# Minibinder designs against a bacterial ACT domain-containing protein

Target, a bacterial ACT domain-containing protein: MSITQLSVFVENKPGHLADALGTLAAGGVNVLSFTIADTTDYGILRLVVDQVERAEAILSSTGYTVVDHQVVCAVLPNEPGVLAAVARLVSDSGLDIEYIYLGARDSLLLKTEEFERLEILLIENGFRVLGPGDLR

Starting minibinder: SNNERIASIFIEDSKGKYIELPIYKGSTPEDVIKLLKEKYGQLEGKIKQHPLPFSKDASQEDKDKAEKIAEIVKKELEKLINN

All structures and outcomes here were predicted by computer, and none was measured in an experiment.

Design 1. G16K and E20P, made in the starting binder, scored far below that parent and were dropped. Both sites lay in the binder's second strand, where G16 had grazed target E98 and E20 had rested against the like-charged target D41. The mutant had no reliable predicted placement. Proline lacks a backbone NH and may have disrupted the strand, though its effect could not be separated from the lysine's.

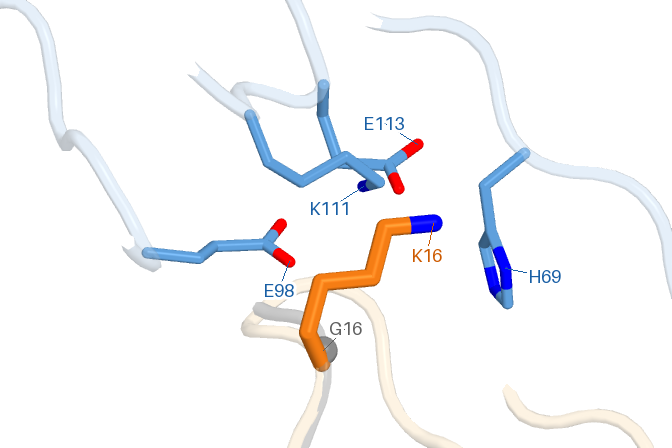
G16K laid onto the parent's pose near target H69, E98, K111 and E113, with the old side chain gray, the new one orange and target residues blue. Here and below, any dashes link polar atoms that lie close in one sampled model; the text follows the consensus of the predictions, so the two can differ.

Design 2. R5H with Y18F scored below the parent, which was retained. Binder R5, in a loop, had formed salt bridges with target E11 and D41 and a hydrogen bond to target Y42. Binder Y18, in the second strand, had packed against target F9 and I44. The new complex was too uncertain to read, but a shorter, mostly neutral histidine may have suited the acidic patch poorly.

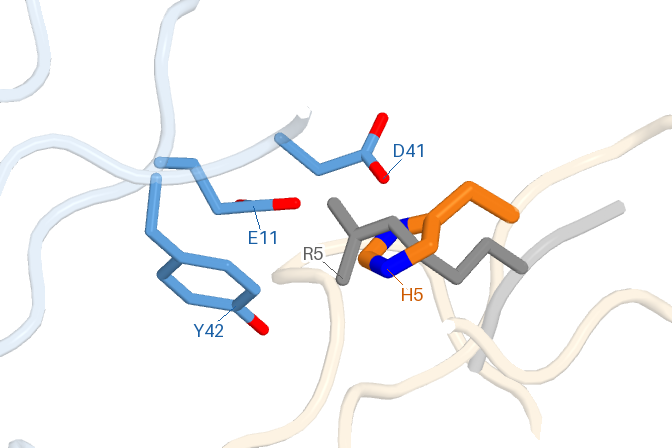
R5H beside target E11, D41 and Y42.

Design 3. Combining F10Y and S55E gave a score far below the parent's, and neither was kept. Binder F10, in the first strand, had nestled against target F9, T39 and Y42, while loop residue S55 had skimmed target E11, K13 and Y42. No dependable pose emerged. A hydroxyl in a largely nonpolar contact and an added negative charge near target E11 were both possible causes.

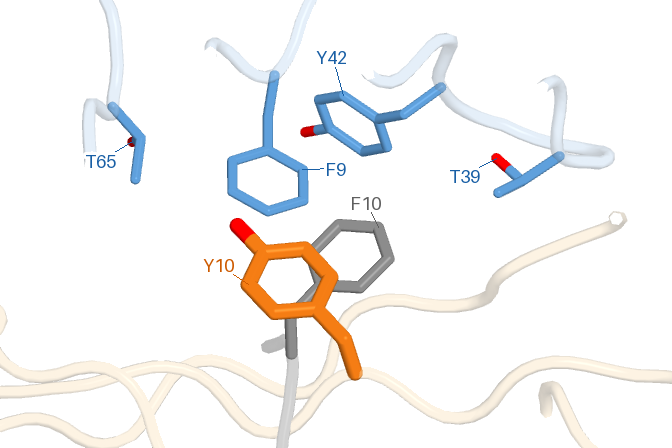
F10Y with target F9, T39, Y42 and T65.

Design 4. Y18L and P53I scored far below the parent and were discarded. Binder P53, in a loop, had packed against target F9 and Y42 and made a backbone hydrogen bond to the latter. The mutant could not be placed with confidence. Losing proline may have loosened the loop, and leucine may have covered target F9 and I44 less well than a ring.

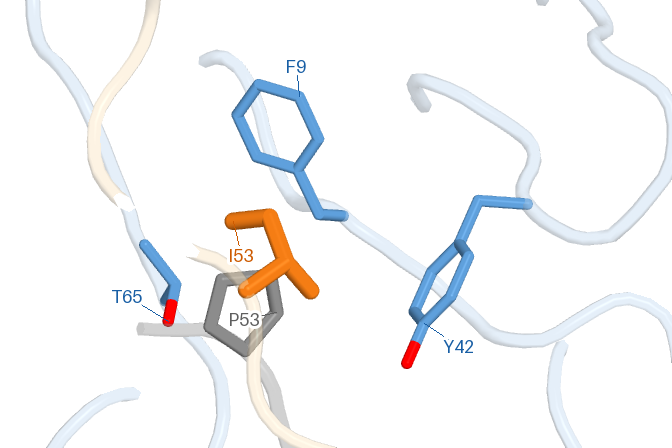
P53I with target F9, Y42 and T65.

Design 5. P51A with D57E scored above the parent and replaced it. In the binder's third strand, P51 had only brushed target T65 and V67, whereas A51 packed against target F9. The longer loop residue E57 turned a marginal contact with target K13 into a salt bridge, despite nearing the like-charged target E11. Binder K48 also gained a salt bridge to target E113, while binder H50 and L52 lost their contacts with target V67 and T65. The new packing and charge pairs plausibly outweighed those losses.

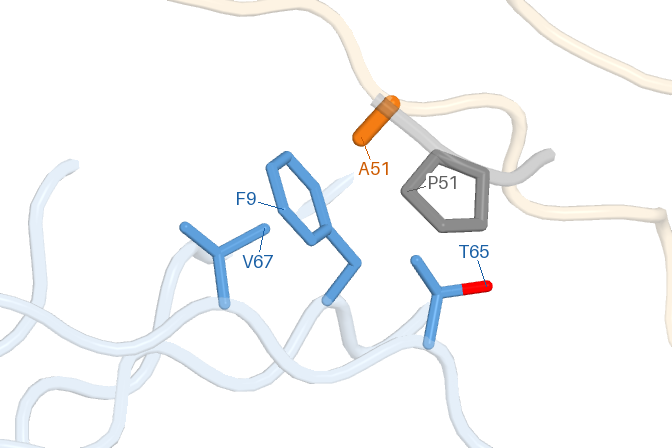
P51A with target F9, T65 and V67.

Design 6. With R5M and Q49F, the binder scored below the parent, so both were dropped. M5 still lay against target D41 and Y42 but lost arginine's salt bridges and hydrogen bond. In the third strand, Q49 had touched target V67 and hydrogen-bonded to target H69, while F49 found no stable partner. Lost polar contacts at either site could have accounted for the decline.

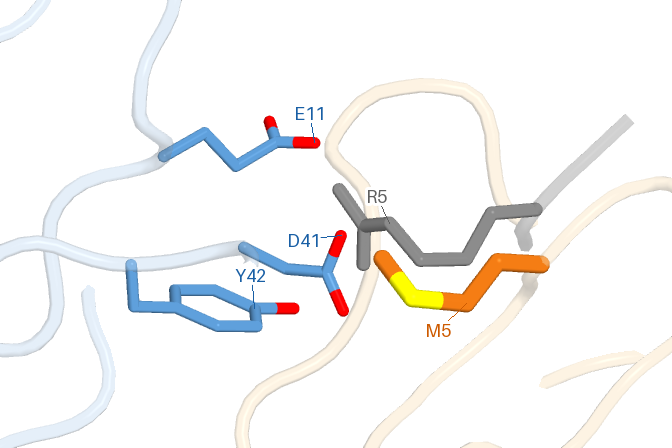
R5M beside target E11, D41 and Y42.

Design 7. E12F and Y18F scored above the parent, and both were carried forward. In the first strand, E12 had hydrogen-bonded to target H69 but sat near the like-charged target E98. F12 instead packed against target F9 and I44. Binder residue 18 shifted from target F9 and I44 to T39 and I44, and binder F10 also reached I44. The gain may have come from a broader hydrophobic cluster and less repulsion. It also cast suspicion on R5H in design 2, although Y18F had a different background there.

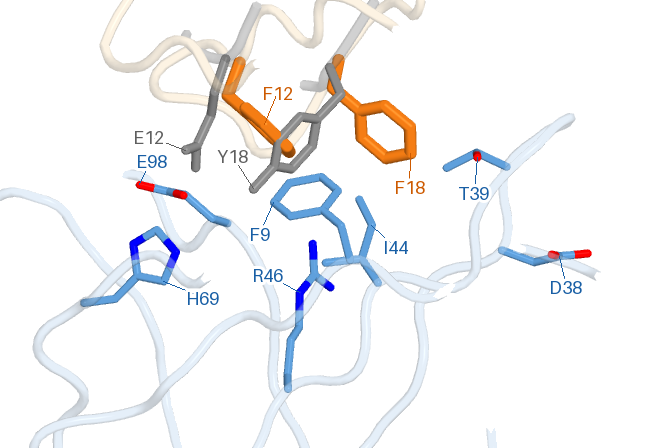
Y18F and E12F among target F9, T39, I44, H69 and E98.

Design 8. The loop mutations R5L, S14K and E57R together scored below the parent and were not kept. L5 preserved the packing against target D41 and Y42 without arginine's polar bonds. R57 put a positive charge beside target K13 in place of a salt bridge, and K14, like the serine before it, made only glancing contact. Poorer charge matching at binder positions 5 and 57 was a likely explanation.

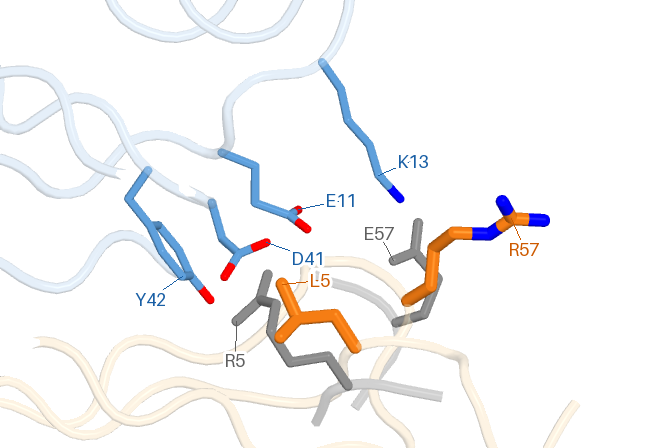
R5L and E57R with target E11, K13, D41 and Y42.

Design 9. R5V, E20M and K56R scored far below the parent, which stayed in place. Binder E20 had been hydrogen-bonding to target T39 and the backbone of target D41. Loop residue K56 had made a backbone hydrogen bond to target E11 and leaned on target H16. The prediction gave no trustworthy new contacts, but the side chains of valine and methionine could not have supplied the polar bonds they replaced, which may have contributed.

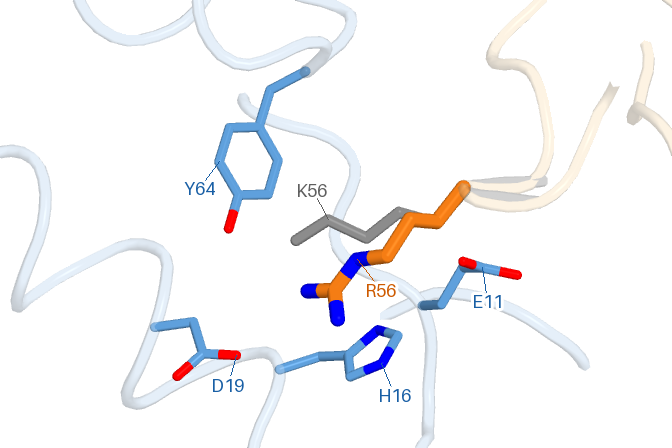
K56R laid onto the parent's pose near target E11, H16, D19 and Y64.

Design 10. R5S with K48H scored about level with the parent and was not adopted. S5 gave up the salt bridges but hydrogen-bonded to target D41. In the third strand, H48 kept lysine's contact with target E113 and added a hydrogen bond to target E98. Binder E4 and S55 also gained polar contacts with target K13 and E11, respectively. These gains may have offset the loss of arginine.

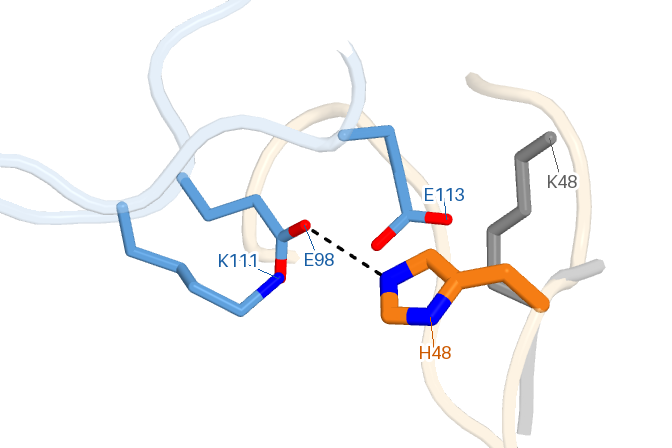
K48H with target E98, K111 and E113.

Design 11. A binder carrying F10V, G16H and K56N scored far below the parent and was set aside. Binder F10 had contacted target F9, T39, Y42 and I44, a span that valine was probably too small to fill. With the mutant's position unresolved, the changes beside target E98 and H16 could not be ruled out as causes.

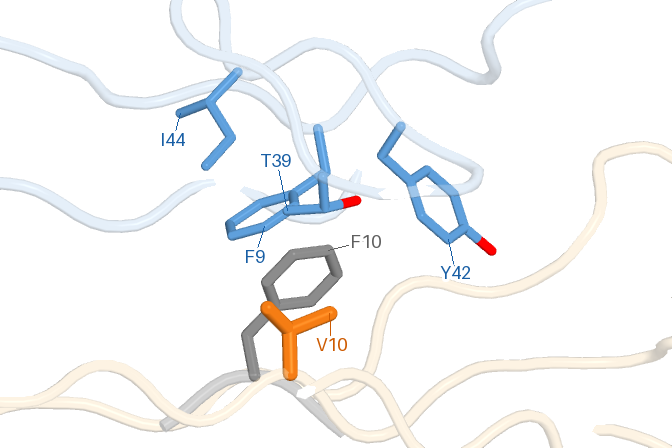
F10V with target F9, T39, Y42 and I44.

Design 12. F54K, K56L and E67K scored below the parent, and none was retained. Loop residue F54 had made a backbone hydrogen bond to target Y42, which K54 only grazed. L56 kept the backbone bond to target E11 but moved from target H16 to G63 and Y64. Binder position 67, in the second helix, made no lasting contact in either form. An altered fit of the loop may have caused the decline.

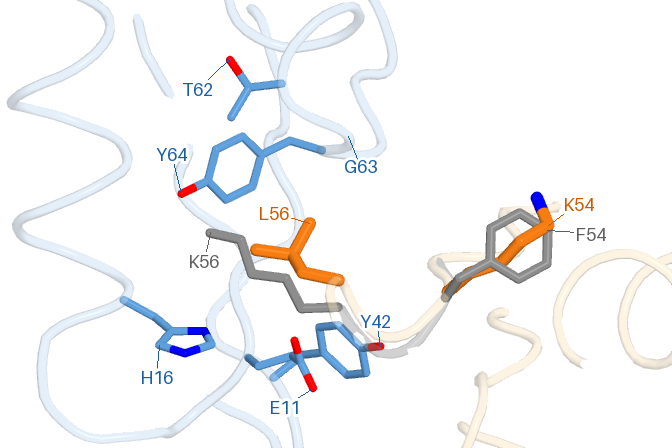
K56L and F54K with target E11, H16, Y42, G63 and Y64.

Design 13. Pairing E20H with K56N put the score far below the parent's, and the pair was dropped. No convincing complex was predicted. Histidine removed a negative charge near target D41, but may also have sacrificed glutamate's hydrogen bonds to that target loop. K56N, shared with design 11, could equally have mattered by shortening the side chain that had reached target H16.

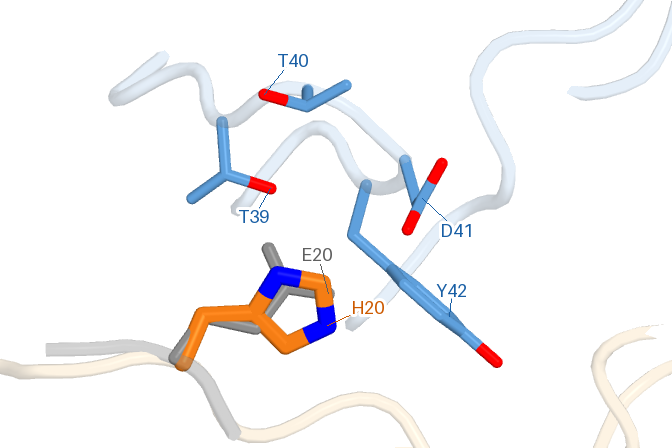
E20H beside target T39, T40, D41 and Y42.

Design 14. F10L and F18D scored far below the parent and were rejected. L10 still packed against target F9 and T39 but no longer against Y42 or I44. D18 lost target I44 and scarcely reached T39. Removing both rings probably broke up the hydrophobic cluster, with aspartate also bringing a charge to a largely nonpolar surface.

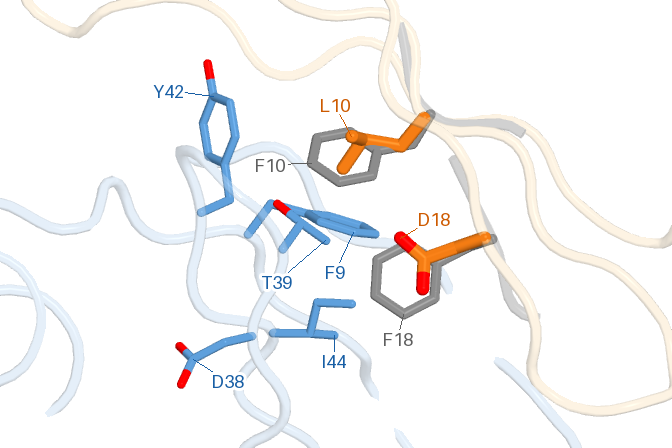
F10L and F18D with target F9, D38, T39, Y42 and I44.

Design 15. K48G, Q49E and I72V scored above the parent, and all three were kept. G48 lost lysine's contact with target E113, and E49 traded packing against target V67 for faint contacts with D68 and H69. Binder position 72, in the second helix, had no stable target contact before or after. Elsewhere, binder S14 gained a hydrogen bond to target E113, and binder F12 shifted from target I44 to H69. The mutated residues' own contacts did not explain the improvement.

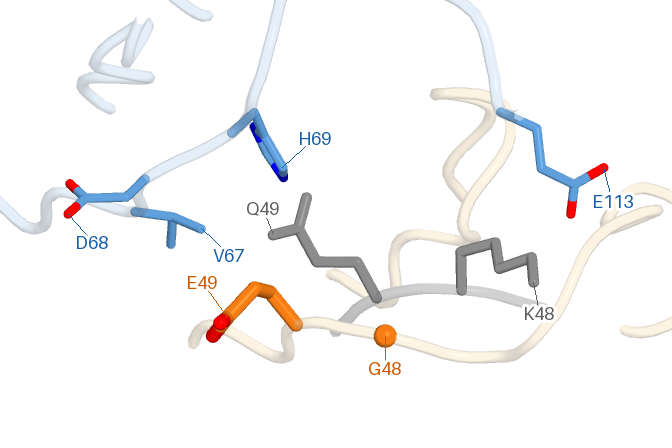
Q49E and K48G with target V67, D68, H69 and E113.

Design 16. F10L, E49L and P53M scored far below the parent, leaving it unchanged. Binder F10 and P53 had both packed against target F9 and Y42, whereas binder E49 had been peripheral. The mutant had no credible docked arrangement. Disturbing two partners of the same aromatic pair was a plausible cause.

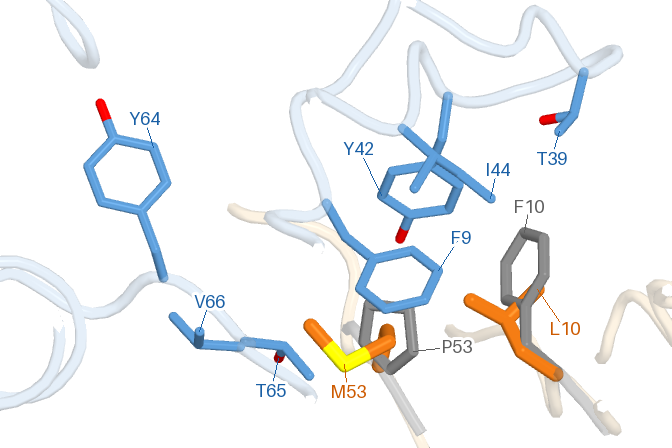
P53M and F10L laid onto the parent's pose near target F9, T39, Y42, I44 and T65.

The best design overall was design 15, which scored far above the starting binder and had a confidently predicted interface. It carried E12F, Y18F, K48G, Q49E, P51A, D57E and I72V.

Final sequence: SNNERIASIFIFDSKGKFIELPIYKGSTPEDVIKLLKEKYGQLEGKIGEHALPFSKEASQEDKDKAEKIAEVVKKELEKLINN

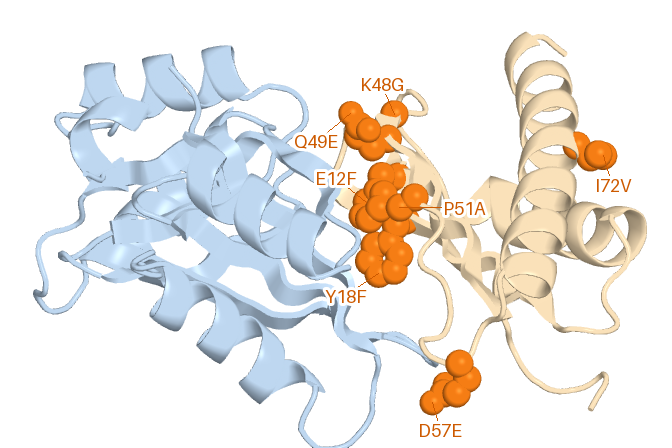
The final complex, with the target pale blue, the binder pale orange and side chains that differ from the start shown as orange spheres.

The predictions favored a binder that covered target F9, T39, Y42 and I44 with a hydrophobic cluster: phenylalanines at binder positions 10, 12 and 18, a small alanine at 51 and proline at 53. Backbone hydrogen bonds from binder P53 and F54 to target Y42, and from binder K56 to target E11, held the neighboring loop. Around this core, the predictions favored complementary polar residues. Binder R5 paired with target E11 and D41, though serine was tolerated there alongside K48H. Binder E57, K15 and K17 paired with target K13, D96 and E98, respectively, and binder E20 and S14 hydrogen-bonded to target T39 and E113.

The predictions disfavored designs that replaced binder F10, E20, P53, F54 or K56, removed the ring at 18, put a nonpolar side chain at 5 or placed a positive charge at 57. Every design combined mutations, so these preferences for individual positions remain inferences.